Designing a helical minibinder against a bacterial nucleotidyltransferase substrate binding protein

The target is a bacterial nucleotidyltransferase substrate binding protein of the TIGR01987 family. The site is a mostly helical surface that takes in the beginning of its chain.

Target sequence: MKDLRLILWEIDKHLQRLLYAKEKIESWGELSPDFLKDNEKVETIDSFVLRFSKMQDSMGEKLFPQTLSSLGEEVRNKPFIDILNRLEQLELLDAKEWKKLRELRNLLTHTYPWEEEELIDNLREALKASERLKEIYEKFKEYLAKRGLPER

The starting design is an 87-residue minibinder: SEEEAKKRREEEEEVLERMDEIPDKALELLDAKEAGDEKKVQKLIKELKKELKDLEKEVKKVGNLDLDDLADEFVELIQDVIDEVEQ

Backbone model:
Amino acid sequence: MKDLRLILWEIDKHLQRLLYAKEKIESWGELSPDFLKDNEKVETIDSFVLRFSKMQDSMGEKLFPQTLSSLGEEVRNKPFIDILNRLEQLELLDAKEWKKLRELRNLLTHTYPWEEEELIDNLREALKASERLKEIYEKFKEYLAKRGLPER
Amino acid sequence: SEEEAKKRREEEEEVLERMDEIPDKALELLDAKEAGDEKKVQKLIKELKKELKDLEKEVKKVGNLDLDDLADEFVELIQDVIDEVEQ
Repeated sequence: MKDLRLILWEIDKHLQRLLYAKEKIESWGELSPDFLKDNEKVETIDSFVLRFSKMQDSMGEKLFPQTLSSLGEEVRNKPFIDILNRLEQLELLDAKEWKKLRELRNLLTHTYPWEEEELIDNLREALKASERLKEIYEKFKEYLAKRGLPER
Repeated sequence: SEEEAKKRREEEEEVLERMDEIPDKALELLDAKEAGDEKKVQKLIKELKKELKDLEKEVKKVGNLDLDDLADEFVELIQDVIDEVEQ
């Protein structure tokens, strides 16, 4: 089936948009709460946060269980924590690091409207964390490619 | 001009939004095929073919060569899924 091809295309696209927004944000210089007063900068920050969230959602909800399923493992009856622990056993990710990525995404959505200094601090951390997110994803792609997946 | 650049950006964003949504419908098609739901399969095939045709028209209208290349790769991916289900 073509499920994995569709999942990887989707995540590749989220990553491309994530990195584009990241580069724009980094081009503005040192992060400042004043950026939150500029509508165009806010649009770019919103795009980054959206893609940071969507990439993680697609990875956790689709890529992680599909990777195990592609190895012949049963995933339908497994809680997510068991899927995550299994992927850690395969050395594809660190479960604590993944949970930290999810926590950071949640912080960005909760602090955005009115705690500007905290939002900027969290955004700074998310920009760094996006490199780790990319590296985790690339490791999954590498692992699958060595096994001839996805099939053409 | 600033106004023309903004319009082009909006048109490109519309194309990219379609590319975000179509893969989920293609996954739904694969699920329907596995479940043996032939009515849903035929409905989704029709919708996907229409959405691909509409996407190709919008991409040509925008005229961005990088977007053209991305769209060609994308259309090939979705068409391969449709072809697999139809065979």

At the site, the target's hydrophobic L6 and W9 lie among charged residues, including K2, D3, R5, E10, K13 and R17, while E43, R51 and K62 come from further along the chain. The binder meets this surface with its helices 1 and 3. Each round makes a mutation in the running best, initially the starting design, and compares the result with it. All structures and outcomes here are computed predictions, not measurements, and real binding may differ.

1. What happens when L27V shortens a leucine in the binder's helix 1? The variant scores below the starting design. L27 rests against the target's D3 and L6, whereas with valine the binder cannot be placed reliably on the target. Valine is also hydrophobic, but it is shorter and branches next to the backbone, so it may lack the reach and suit the helix less well. L27 stays.

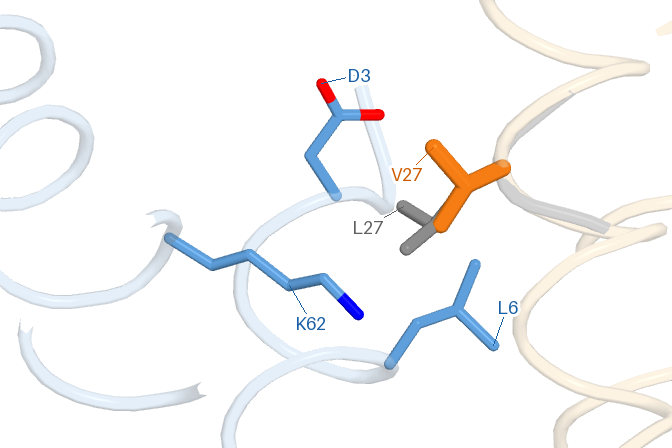
L27V overlaid on the earlier pose, with the old side chain in gray, the new one in orange and the target's D3, L6 and K62 in blue. These views use one predicted model apiece and draw its polar contacts as dashes; the description keeps to bonds found in a majority of the models.

2. How does the design fare when L77E puts an acid into helix 3? It scores below the running best. The binder's L77 lies against the target's R5, L6 and W9, and no dependable complex is predicted for the glutamate version. A negative charge could in principle pair with R5, but it is probably a poor substitute for a nonpolar surface beside L6 and W9.

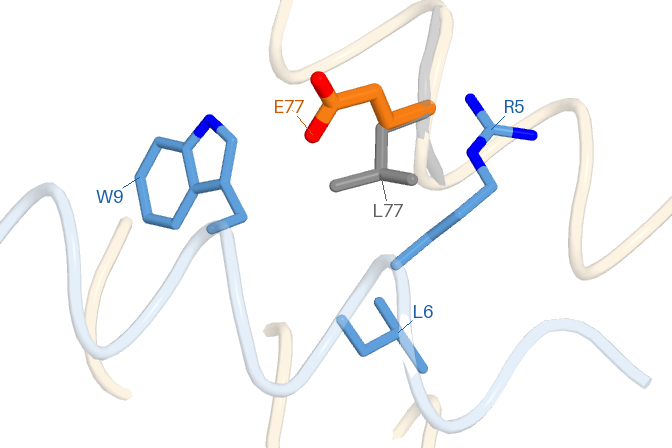
L77E overlaid on the earlier pose, beside the target's R5, L6 and W9.

3. What does an aromatic ring do in helix 1, as in L30F? This mutation scores far below the running best. The binder's L30 sits against the target's K2 and D3, and with phenylalanine the arrangement of the two proteins becomes uncertain. Since both side chains are hydrophobic, shape is the likelier issue: a broad, rigid ring may not fit where leucine does.

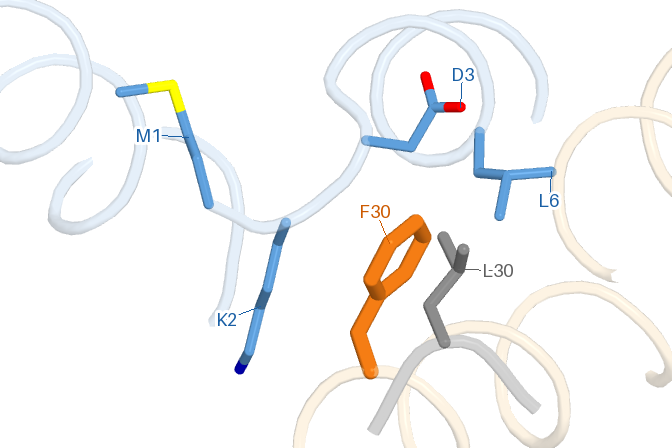
L30F with the target's M1, K2, D3 and L6.

4. How does L77N, which is polar but uncharged, compare with the running best? It scores far below. The leucine's contacts with the target's R5, L6 and W9 give way to a prediction too uncertain to interpret. Asparagine is a weak helix former and offers little nonpolar surface, and its result suggests that negative charge alone does not account for the loss in round 2.

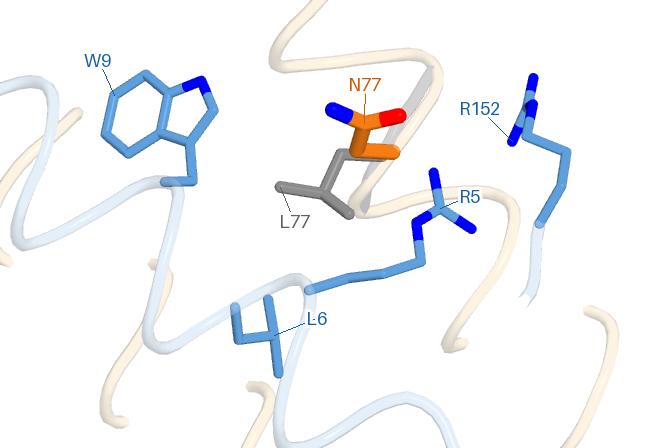
L77N overlaid on the earlier pose, with the target's R5, L6, W9 and R152.

5. And what of a positive charge at the same position, L77K? Lysine also scores far below the running best, again without a trustworthy placement. Its amino group would have to sit near the target's positive R5, as well as L6 and W9. Taken together, the three substitutions suggest that position 77 needs a hydrophobic side chain, with glutamate perhaps costing least because its charge complements R5. L77 is retained.

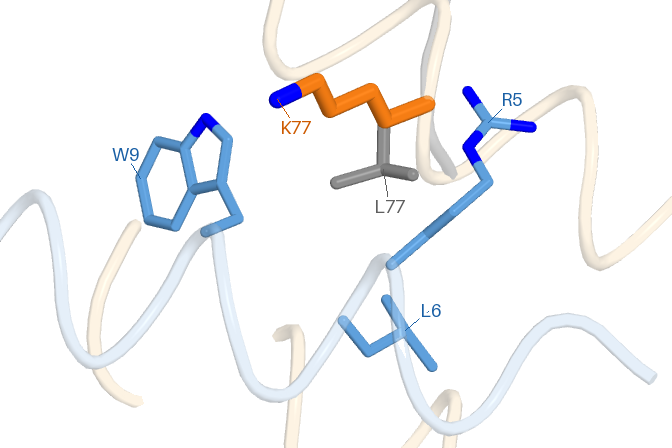
L77K overlaid on the earlier pose, next to the target's R5, L6 and W9.

6. What follows when A26V adds bulk to a small helix 1 residue? The result scores far below the running best. The binder's A26 touches the target's L6 with a side chain that is only a methyl group, and the valine variant has no well-defined position on the target. A plausible reading is that the helices approach too closely here to admit anything larger. A small interface residue does not always mark a hole to fill.

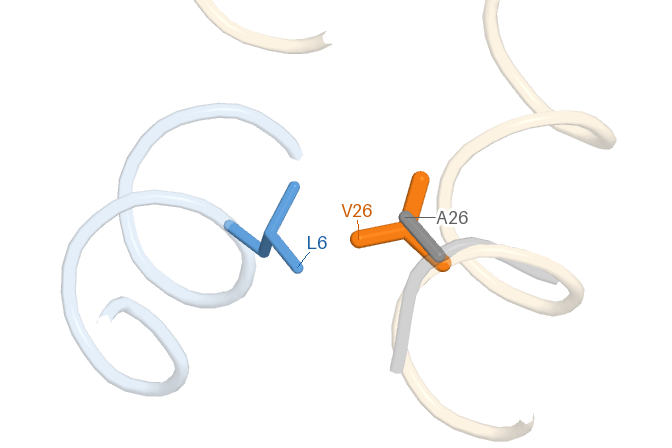
A26V overlaid on the earlier pose, facing the target's L6.

7. What is the effect of removing a helix 1 charge with E11A? The design scores about level with the running best, so E11 stays. Neither glutamate nor alanine makes a lasting contact with the target at this position. A salt bridge appears elsewhere, between the binder's D20 and the target's R17, but brings no clear advantage.

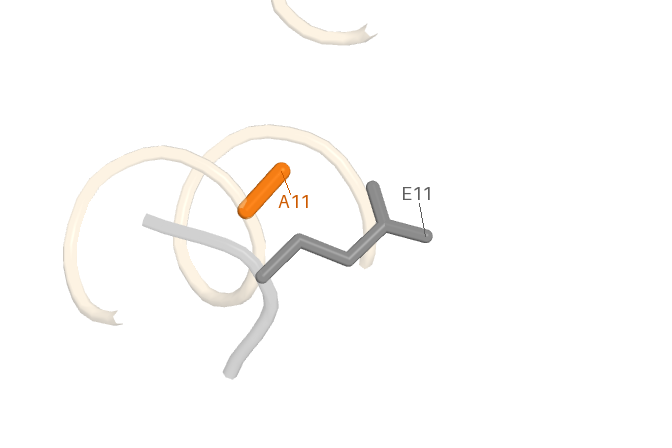
E11A on the binder, with no target residue near enough to be drawn.

8. How does the same exchange play out in helix 3, as E76A? It scores much the same as the running best and is not carried forward. Position 76 has no consistent contact with the target before or after. Although it is next to L77 in sequence, each step along a helix turns a side chain by about 100 degrees, so neighbors can have very different roles.

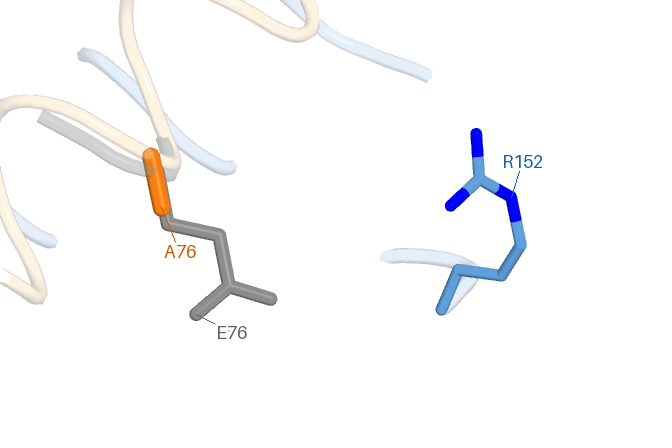
E76A with the target's R152.

9. What happens when V81W brings the largest side chain into helix 3? The variant scores far below the running best. The binder's V81 nestles against the target's L6, and with tryptophan the prediction no longer settles on a credible complex. As at position 26, crowding is a reasonable inference, since the binder's A26, L27 and L77 already gather around that same leucine.

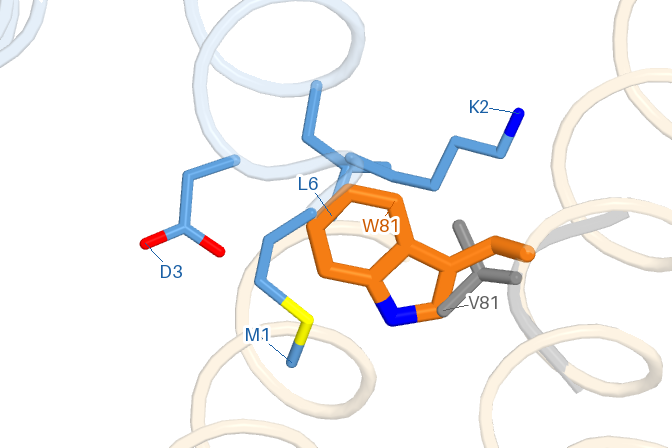
V81W overlaid on the earlier pose, with the target's M1, K2, D3 and L6.

10. How does L16Y, an aromatic substitution earlier in helix 1, turn out? It scores above the starting design and becomes the running best. L16 lies against the target's K13 and R17 and has a backbone hydrogen bond to K13, while Y16 keeps only the contact with R17. A tyrosine ring can pair well with arginine's flat, positive group, which may be the benefit, though the contacts alone do not explain the gain.

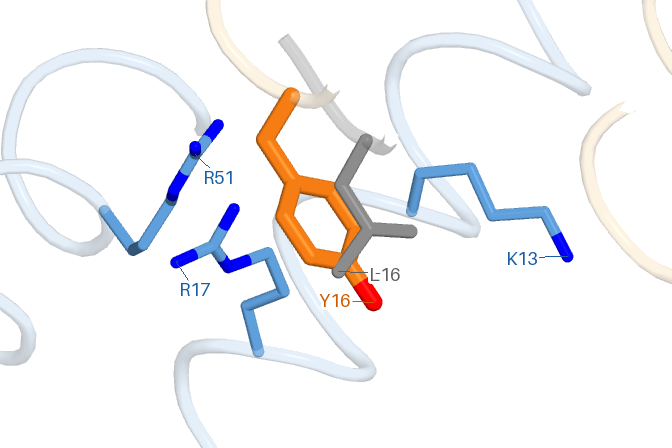
L16Y with the target's K13, R17 and R51.

11. With Y16 in place, what does reversing a helix 1 charge through E34R do? The new design scores far above the running best and replaces it. E34 has no regular partner on the target, but R34 forms a salt bridge with D3. That aspartate also lies near the binder's negative D31, so a positive residue probably eases local repulsion as well as extending the interface. The gain comes even though the binder's E84 loses contact with the target's K2, and the binder's E2 now sits near the target's like-charged E40.

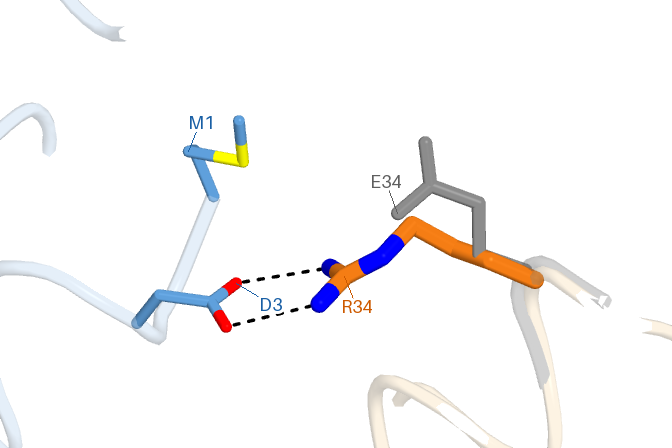
E34R with the target's M1 and D3.

12. How does a smaller hydrophobic residue serve at position 30, in L30V? This variant scores far below the running best. Valine still touches the target's D3 but no longer reaches K2. Other contacts shift too: the binder's A26 leaves the target's L6 and its L27 leaves I7, while its P23 and I78 meet L6 and its D20 meets K54. Alongside L30F, this suggests that leucine's particular length and shape help seat this end of the helix.

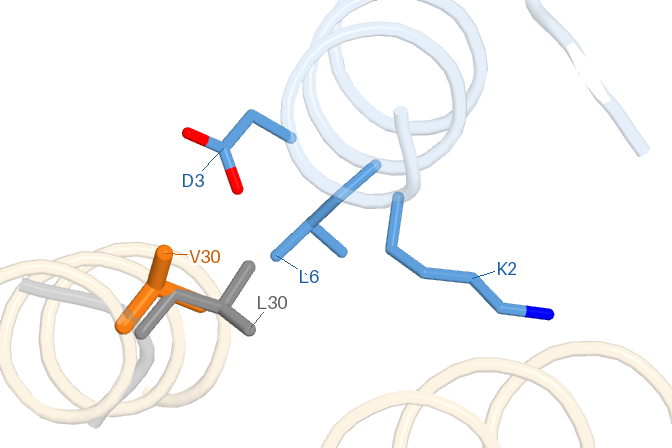
L30V with the target's K2, D3 and L6.

13. What comes of trading a helix 3 ring for a flexible chain with F74M? The two designs score about alike, and F74 is kept. Methionine leans on the target's W9 just as phenylalanine does. The binder's E73 also gains a hydrogen bond to W9, and its D20 a contact with the target's K54, with no clear net effect. Nonpolar cover for W9 apparently need not be aromatic here.

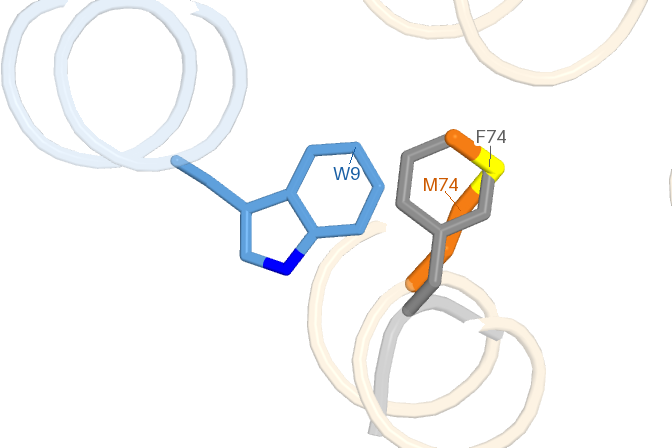
F74M beside the target's W9.

14. What if E73Y places a ring at the neighboring position? The design scores far below the running best. The binder's E73 only grazes the target's W9, yet the tyrosine variant cannot be positioned with any certainty. So faint a contact does not explain so large a drop, although a bulky ring might disturb the packing around W9.

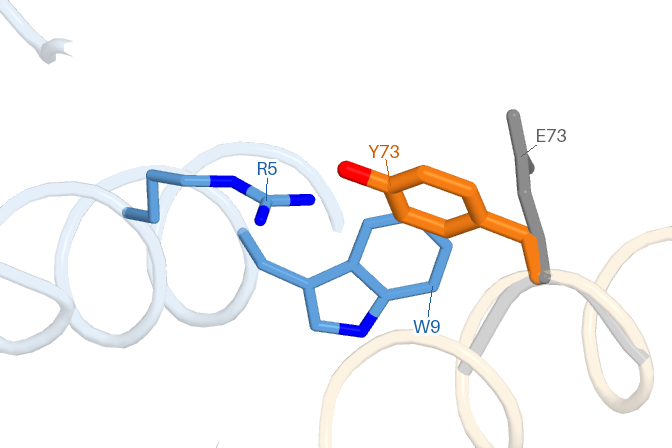
E73Y overlaid on the earlier pose, with the target's R5 and W9.

15. Position 30 faces charged target residues, so how does the polar mutation L30Q perform? It scores far below the running best. Glutamine stays against the target's D3 and adds a hydrogen bond to it, but like valine it loses K2. The new bond evidently does not make up for leucine's fit, which may rely on the nonpolar stem of that lysine. L30 stays.

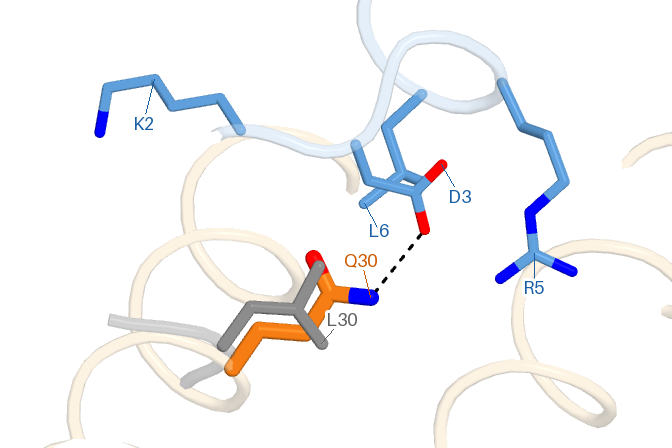
L30Q with the target's K2, D3, R5 and L6.

16. What happens when R34K exchanges one positive residue for another? The lysine version scores far below the running best. The salt bridge from R34 to the target's D3 is gone, K34 finds no stable partner, and the binder sits differently on the target. Arginine reaches further and can offer a carboxylate paired hydrogen bonds, so its geometry probably matters in addition to its charge. R34 is retained.

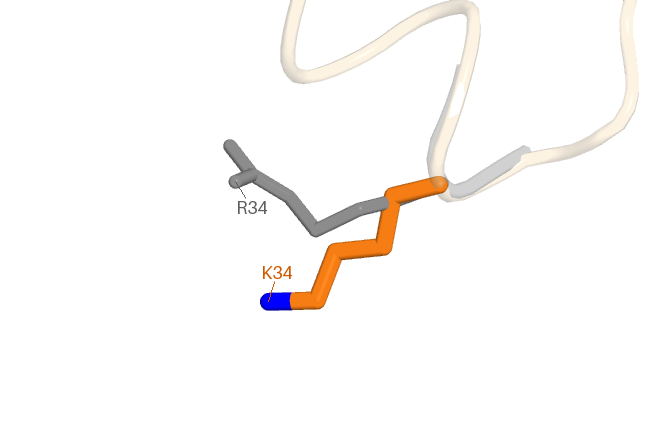
R34K with the earlier binder overlaid on the variant's pose, and no target residue near enough to be drawn.

17. How does that exchange fare near the start of helix 1, as R9K? Here it scores roughly even with the running best, which keeps R9. Either side chain forms a salt bridge with the target's E43. Meanwhile the target's K13 loses the binder's L70 but gains a contact with M19 and a salt bridge with D20. The contrast with round 16 suggests that a swap between similar residues is mild when the interaction survives it.

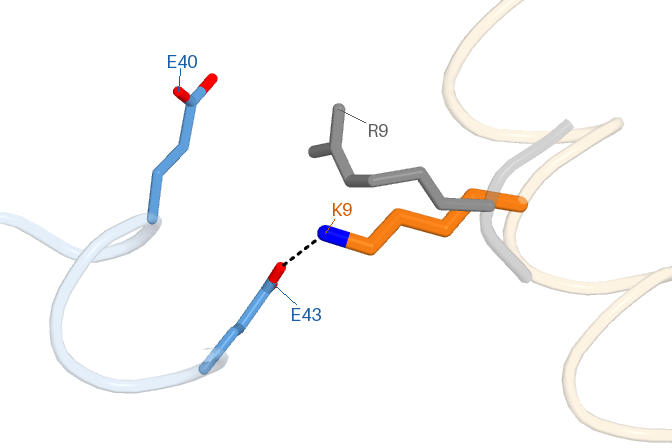
R9K with the target's E40 and E43.

18. What does P23I do in place of a proline within helix 1? It scores above the running best and takes over from it. In the running best, P23 merely brushes the target's E10, whereas I23 settles against L6, W9 and E10. Isoleucine probably covers the hydrophobic patch more fully, and it also restores a backbone NH that may steady the helix. Elsewhere, the target's R51 switches its salt bridge from the binder's D20 to E13, and D20 ends up near the target's negative E10.

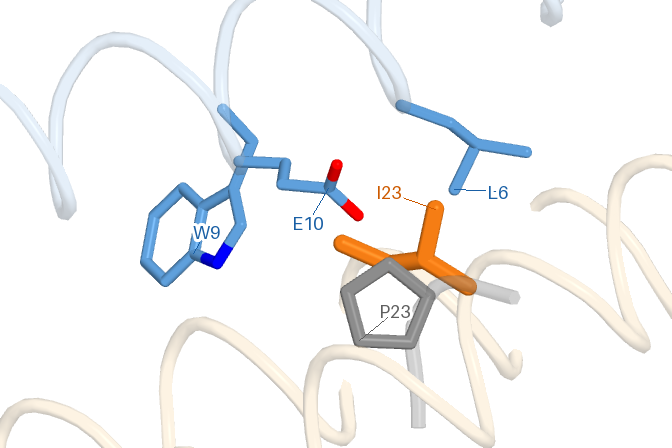
P23I with the target's L6, W9 and E10.

The best design overall is L16Y+P23I+E34R, which scores far above the start and has a confidently predicted interface.

Final sequence: SEEEAKKRREEEEEVYERMDEIIDKALELLDAKRAGDEKKVQKLIKELKKELKDLEKEVKKVGNLDLDDLADEFVELIQDVIDEVEQ

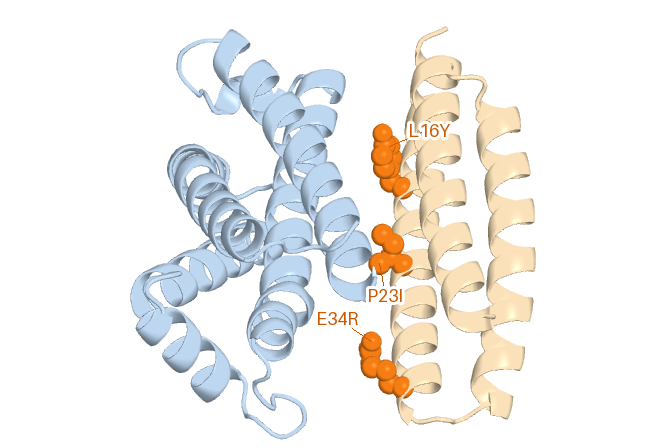
The whole final complex, with the target in pale blue, the binder in pale orange and the side chains changed by L16Y+P23I+E34R as orange spheres.

For this target, the predictions favor a closely fitted nonpolar surface around L6 and W9. On the binder, that means isoleucine at 23, leucine at 27 and 77, and the compact A26 and V81. Position 74 accepts phenylalanine or methionine against W9, which L70 also touches. Next to this patch, leucine at 30 suits the target's K2 and D3 better than the larger, smaller or polar alternatives tried.

Around the edge, the predictions favor arginine at 34 to pair with the target's D3, and tyrosine at 16 against R17. Either arginine or lysine at 9 can meet E43. The modelled complex also has salt bridges from the binder's E13 to R17 and R51, D24 to K62, D80 to R5 and E84 to K2, though no round tests these individually.

The predictions disfavor polar or charged residues at 77, added bulk at 26 or 81, valine at 27, tyrosine at 73 and lysine at 34. Trimming the glutamates at 11 or 76, which lack steady target contacts, makes little difference. The predicted gains come from keeping the fitted hydrophobic center intact, extending its coverage, and giving charged target residues at the rim suitably shaped partners.